A tryptophan stands out on one helix of our target, an AlpA family transcriptional regulator from Pseudomonadota. It has basic neighbors along that helix, and farther along the chain another helix offers a strip of mostly hydrophobic side chains. We begin with a helical minibinder of 69 residues that is modelled across both patches.

Here is the target: MKLIDRKALCAKVPLSDRWILKLESIGRFPKRIVLSPRRVAWDEAEIDAWIESRRQANEKAAAPLASASIRMASGMVSTAIAEL

And here is the starting binder: HPSRRRARRRIRRIARRTVRLMLRAGIRDISDDVMIDLAFFVARQLGMPDLIGYAADAFEEEVAEARRQ

Predicted complex (target, then binder):
Amino acid sequence: MKLIDRKALCAKVPLSDRWILKLESIGRFPKRIVLSPRRVAWDEAEIDAWIESRRQANEKAAAPLASASIRMASGMVSTAIAEL
Amino acid sequence: HPSRRRARRRIRRIARRTVRLMLRAGIRDISDDVMIDLAFFVARQLGMPDLIGYAADAFEEEVAEARRQ
């Protein structure tokens, strides 16, 4: 198991602390590991798996079998990008 | 940096347009998880993965703004 600190996490997942906390609180982000009162880390394998799951969700959002809401939202992003 | 400011402005405009299209289409379930997925999509499509966090904030702000009416 390889642990990464907040700085290394930011290099992989450029999200603010606020967003990481929000997603962790609803079970949508790997739980932090408390090493000491002032030191936290993440399992790098869990972070890599989370990134891959986000990549797959984005690919599946374009697929015919994706839920209508997700497929429509990704299409609307593409439309907005083309317009702007 | 000027190019960063232009990229952030573009991301904000995309987020505003996307959210308004979603709400007009009846997609009202715009959760934190959905906003993160859309932020990833926008940042990757523009080749700006470092701006995923900014994009996520932009979607959240535009959802809040659109719902205030």

Every structure and every change in binding that follows comes from computation on predicted interfaces, with nothing measured at the bench.

That tryptophan is the target's W19, and the binder's second and third helices surround it, supplying acidic partners for target R18 and K22. The binder's first helix lies along the hydrophobic strip, which runs from target M72 to L84. We compare each variant with the baseline, meaning the best design so far.

We start with F41A+I52V, and predicted affinity increases. In the binder's second helix, A41 keeps the phenylalanine's contact with target V77 but gives up N58. In the third, V52 rests against target P14 just as isoleucine does. Elsewhere, binder D37 gains a salt bridge to target R28. Less bulk may let the helices settle better, though we cannot divide the credit. Both substitutions enter the baseline.

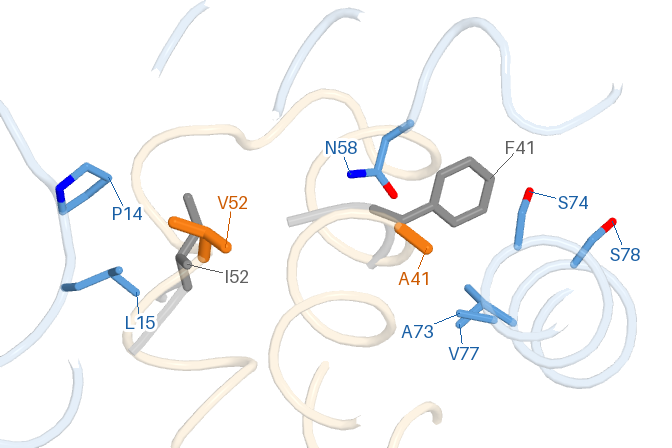
F41A+I52V is shown near target P14, N58 and V77, with old side chains gray, new ones orange and target residues blue. Each close-up shows one of several predicted models, with close polar atoms joined by dashes; the text follows the consensus of the predictions, so the two can differ.

F40Y+E60P underperforms in silico. The binder's ring at position 40 stays against target R54 but trades W50 for N58. Proline at 60 still touches target W19, yet cannot make the glutamate's salt bridges to R18 and K22. Lost charge pairing is a plausible cause, and proline also tends to disturb helices.

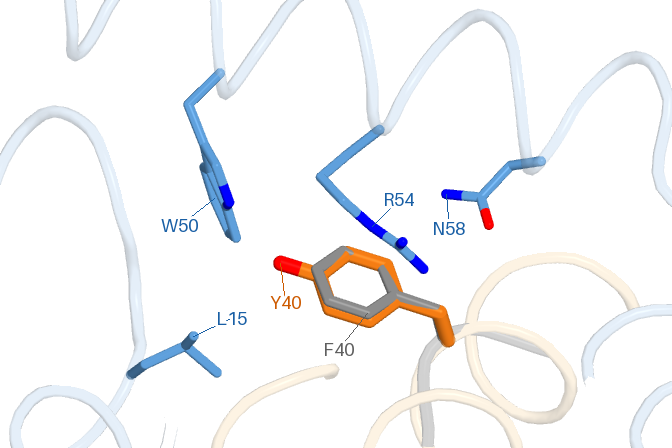
F40Y is shown with target W50, R54 and N58.

Now take R44K+L46E, which is predicted to be tolerated. Both sit in the binder's second helix. Lysine keeps the packing against target N58 and E59 without the arginine's hydrogen bonds to S74 and the N58 backbone, while E46 makes fuller contact with target I81 than leucine does. With no net gain, the baseline stays.

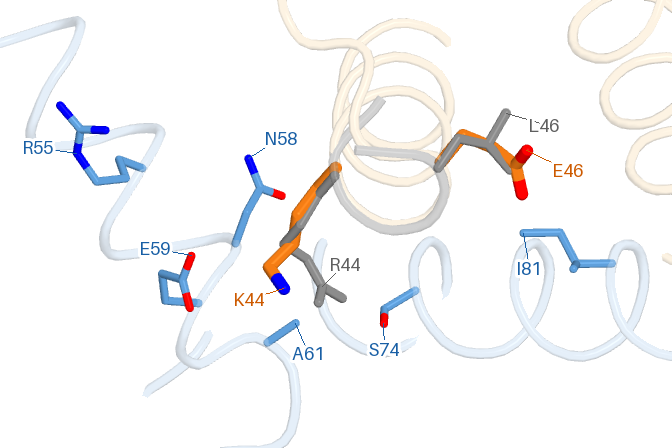
R44K+L46E is shown with target N58, E59, S74 and I81.

With R44S+A56F, predicted affinity decreases. Serine only grazes target N58, leaving the arginine's other contacts behind. In the third helix, F56 reaches target K22 as well as W19, but binder D32 and M35 lose their packing against that tryptophan. The new ring may be crowding its neighbors, although either substitution could be responsible.

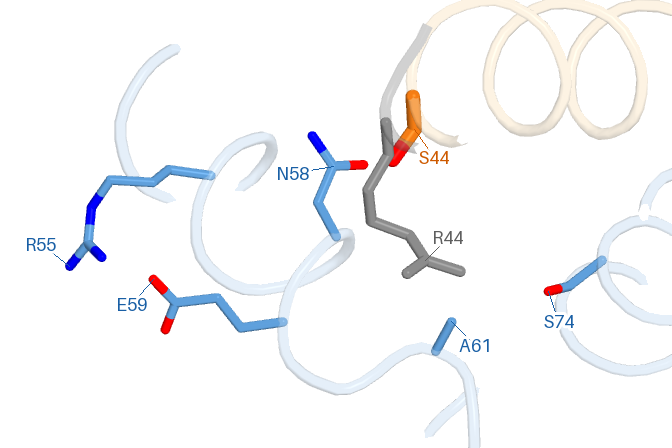
R44S appears beside target N58, E59 and S74.

D32L+V52F ranks lower than the baseline. Leucine in the second helix keeps the packing against target W19 and K22 and adds I26, but forfeits the aspartate's salt bridge to K22. Binder position 52 shifts from target P14 to L15. Perhaps extra hydrophobic contact is a poor exchange for a charge pair here.

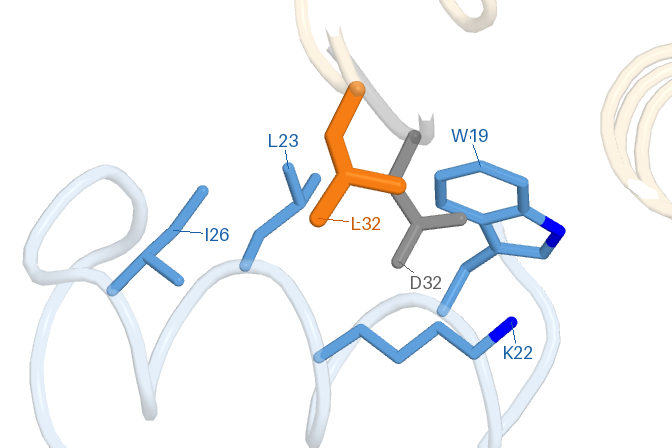
D32L is shown among target W19, K22, L23 and I26.

Moving to the binder's first helix, I14R+L21A is predicted to be harmful. I14 lies against target I81 and L84; arginine lets go of L84, reaches V77 and A80, and hydrogen bonds to the A80 backbone. Alanine at 21 touches target M76 in place of T79 and A80. A charged group may suit this greasy strip poorly, especially when a nearby leucine is trimmed too.

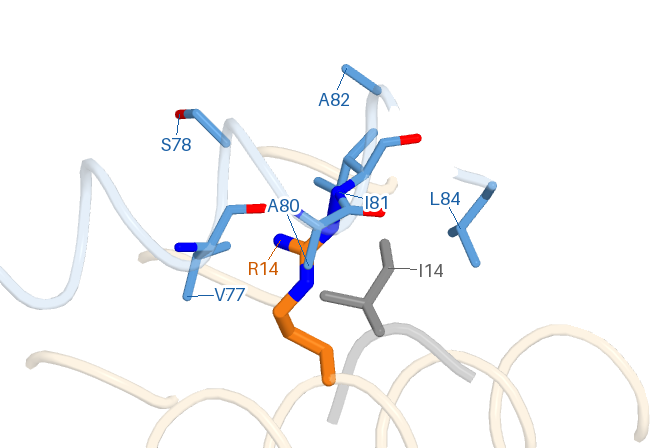
I14R is shown with target V77, A80, I81 and L84.

For A41K+G53I, predicted affinity goes down. Lysine retains target V77 and adds a hydrogen bond to S74. In the third helix, isoleucine presses against target P14 and L15, but the glycine's backbone hydrogen bond to P14 disappears, as does the bridge from binder D37 to target R28. One reading is that at least one of these positions has little room for bulk.

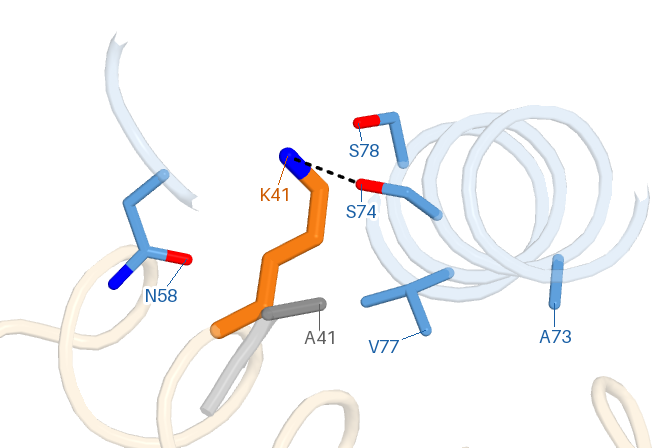
A41K appears near target S74, V77 and S78.

A25S+I27S leaves predicted affinity essentially unchanged. Binder A25, in the first helix, only brushes target M76, and I27, in the following loop, leans on target M72. Neither serine keeps a steady contact, which suggests that this edge of the interface contributes little. We keep the baseline.

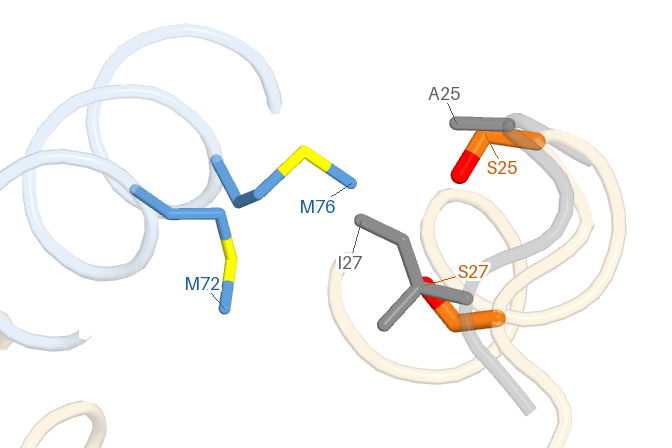
A25S+I27S is shown with target M72 and M76.

Next, L21E+D57N is predicted to be harmless. Position 21 moves from target T79 and A80 to M76. In the third helix, asparagine replaces the salt bridge to target R18 with a hydrogen bond and preserves the one to W19. Binder R10 also gains hydrogen bonds to the target backbone at I81 and L84, so gains may offset losses. Neither substitution is carried forward.

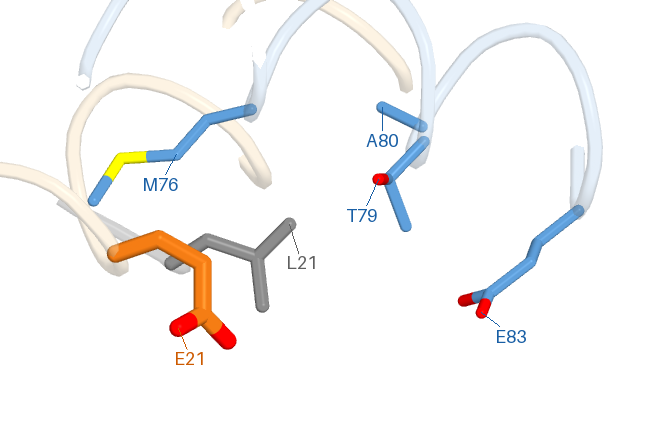
L21E is shown beside target M76, T79 and A80.

M35Y+A56V underperforms the baseline in silico. Both binder positions touch target W19 before and after, so their own contacts do not explain the result. Farther away, binder D37 loses target R28, and binder Q45 loses target S74 and V77 while gaining a hydrogen bond to S78. Larger residues around the tryptophan may shift how the binder sits.

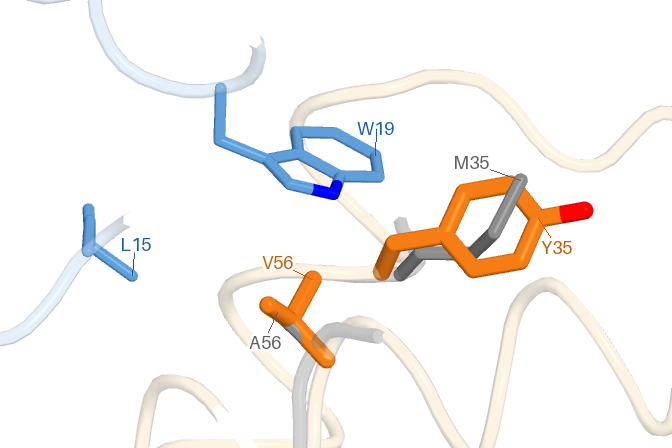
M35Y+A56V is shown with target L15 and W19.

The pair D37V+D57E is predicted to be damaging. Binder D37 forms salt bridges with target R28 and R54 and a hydrogen bond with S69; valine offers only packing against I70. Glutamate at 57 preserves the charge, yet loses the bonds to target R18 and W19 and merely skims them. Both losses could matter, and the second shows that an acid's reach can count as well as its charge.

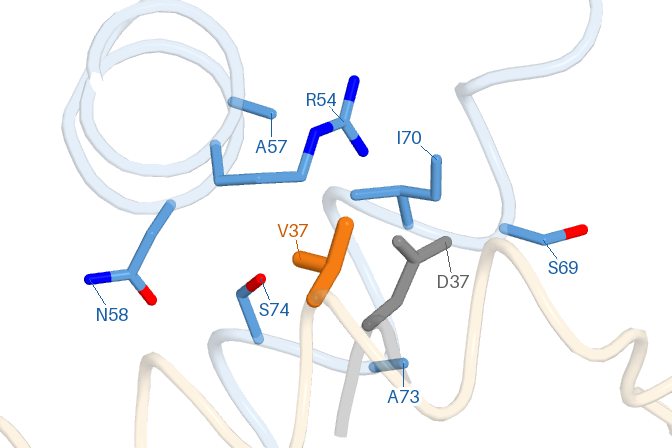
D37V appears with target R54, S69 and I70.

A25D+R44N outperforms the baseline in silico. D25 has the same glancing contact with target M76 as alanine. N44 stays against target N58 but drops E59 and the arginine's hydrogen bonds, and binder Q45 loses target I81. These contacts do not explain the gain. Reducing positive charge opposite a basic target might help, but that is conjecture. Both substitutions join the baseline.

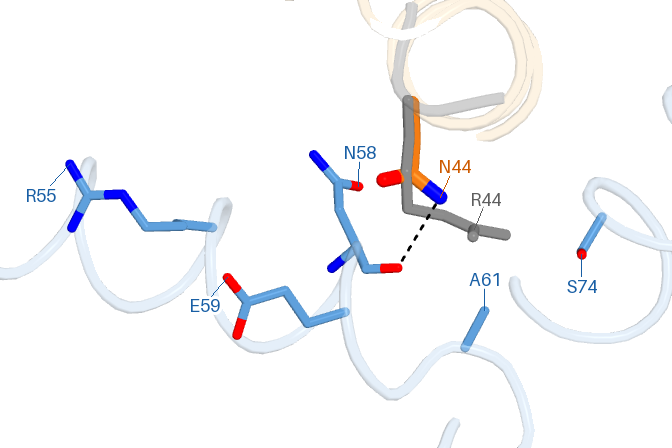
R44N is shown near target R55, N58, E59 and S74.

Against this new baseline, D33S+G53S ranks about level. In the second helix, S33 hydrogen bonds to target R28 through side chain and backbone, replacing the aspartate's salt bridge and its packing against I26 and R28. S53 bonds to the target backbone at S16 instead of P14, and binder V52 loses P14 too. The exchanges seem to balance, and the baseline holds.

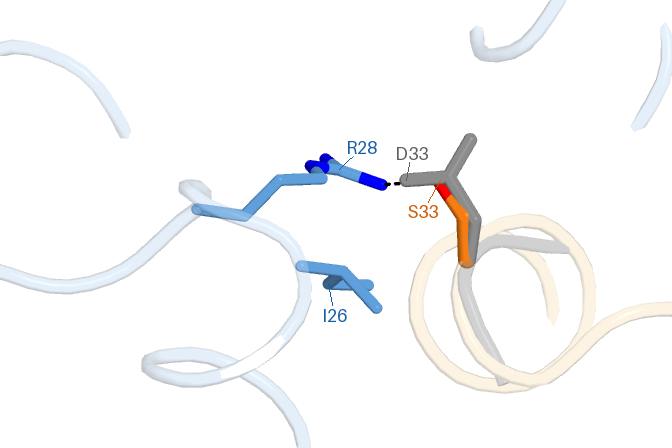
D33S is shown with target I26 and R28.

R17L+D33S is predicted to be advantageous. In the first helix, leucine keeps the arginine's contact with target A80 and adds L84, while S33 again swaps its salt bridge for hydrogen bonds to target R28. Because D33S brings no gain alongside G53S, better hydrophobic coverage by L17 is the likelier explanation, though neither is tested alone. We carry both forward.

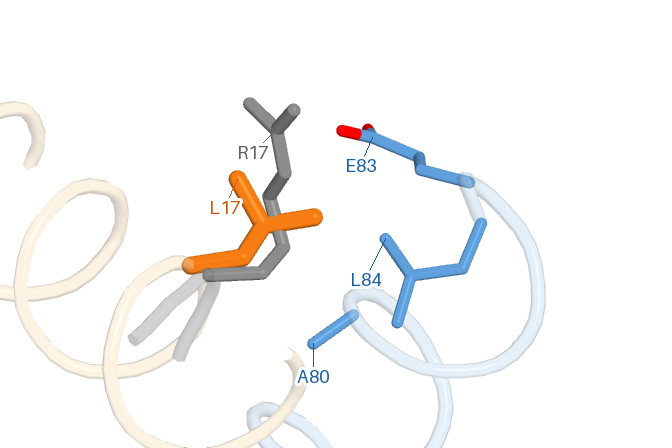
R17L appears beside target A80, E83 and L84.

With M22F+I36V, predicted affinity decreases sharply. The direct partners are unchanged: target M72 and M76 for position 22 in the first helix, and target W19 and L23 for position 36 in the second. However, binder S33 and D37 both lose their bonds to target R28. A rigid ring or a shortened side chain may alter the fit enough to disrupt that polar cluster.

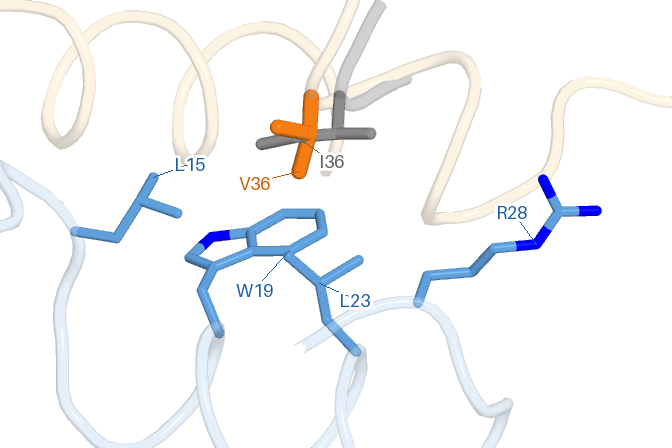
I36V is shown among target L15, W19, L23 and R28.

M22F+A56F ranks far lower than the baseline. F22 again keeps the methionine's partners, while F56 extends from target W19 to L15 and L23. Binder D32 loses its packing against W19, as in the earlier variant with A56F. Both steep drops share M22F, which suggests that flexible methionine fits better here, although its partner substitutions may contribute.

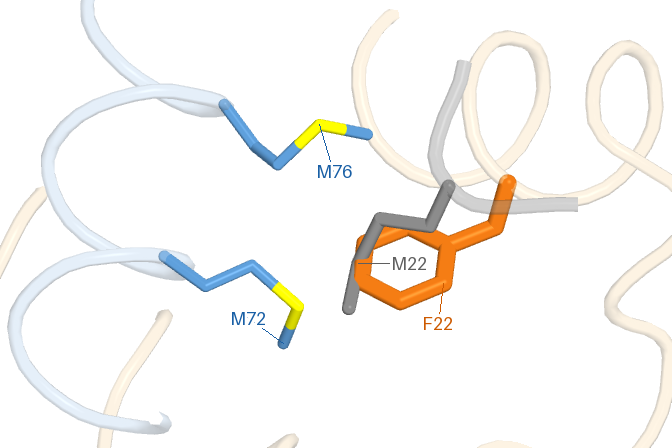
M22F is shown with target M72 and M76.

The best design overall is therefore R17L+A25D+D33S+F41A+R44N+I52V. It ranks far higher than the starting binder, and its interface is predicted with confidence.

Here is its sequence: HPSRRRARRRIRRIARLTVRLMLRDGIRDISDSVMIDLAFAVANQLGMPDLVGYAADAFEEEVAEARRQ

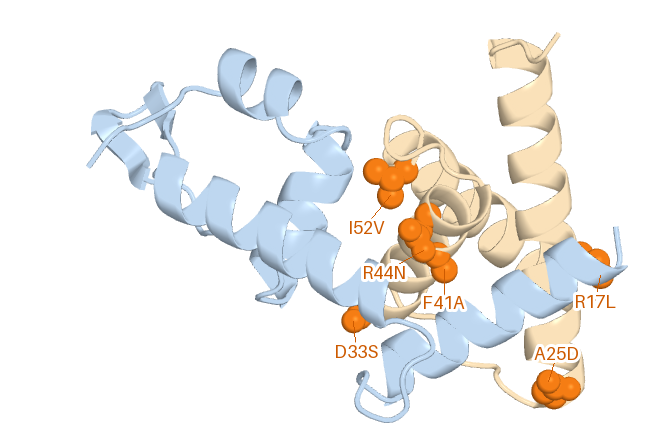
The final complex has the target in pale blue and the binder in pale orange, with side chains that differ from the start as orange spheres.

So what does this target want from a binder? Since the substitutions come in pairs, preferences at single positions are inferences. Along the target's strip from M72 to L84, the predictions favor nonaromatic hydrophobic side chains, notably binder I14, L17 and M22, with a small A41 facing target V77. Around target W19, they favor binder I36 and a small A56, bordered by D32 and E60 as acidic partners for target K22 and R18. Position 57 appears to need a short hydrogen-bonding side chain, either aspartate or asparagine.

The predictions also favor keeping binder D37 between target R28 and R54, F40 against target W50, and compact residues at 52 and 53 near target P14. Serine serves at binder position 33 and asparagine at 44, while 25 and 27 look forgiving. They weigh against added bulk beside the tryptophan, an aromatic ring at 22, a positive charge at 14, and nonpolar replacements for the acids at 32, 37 and 60.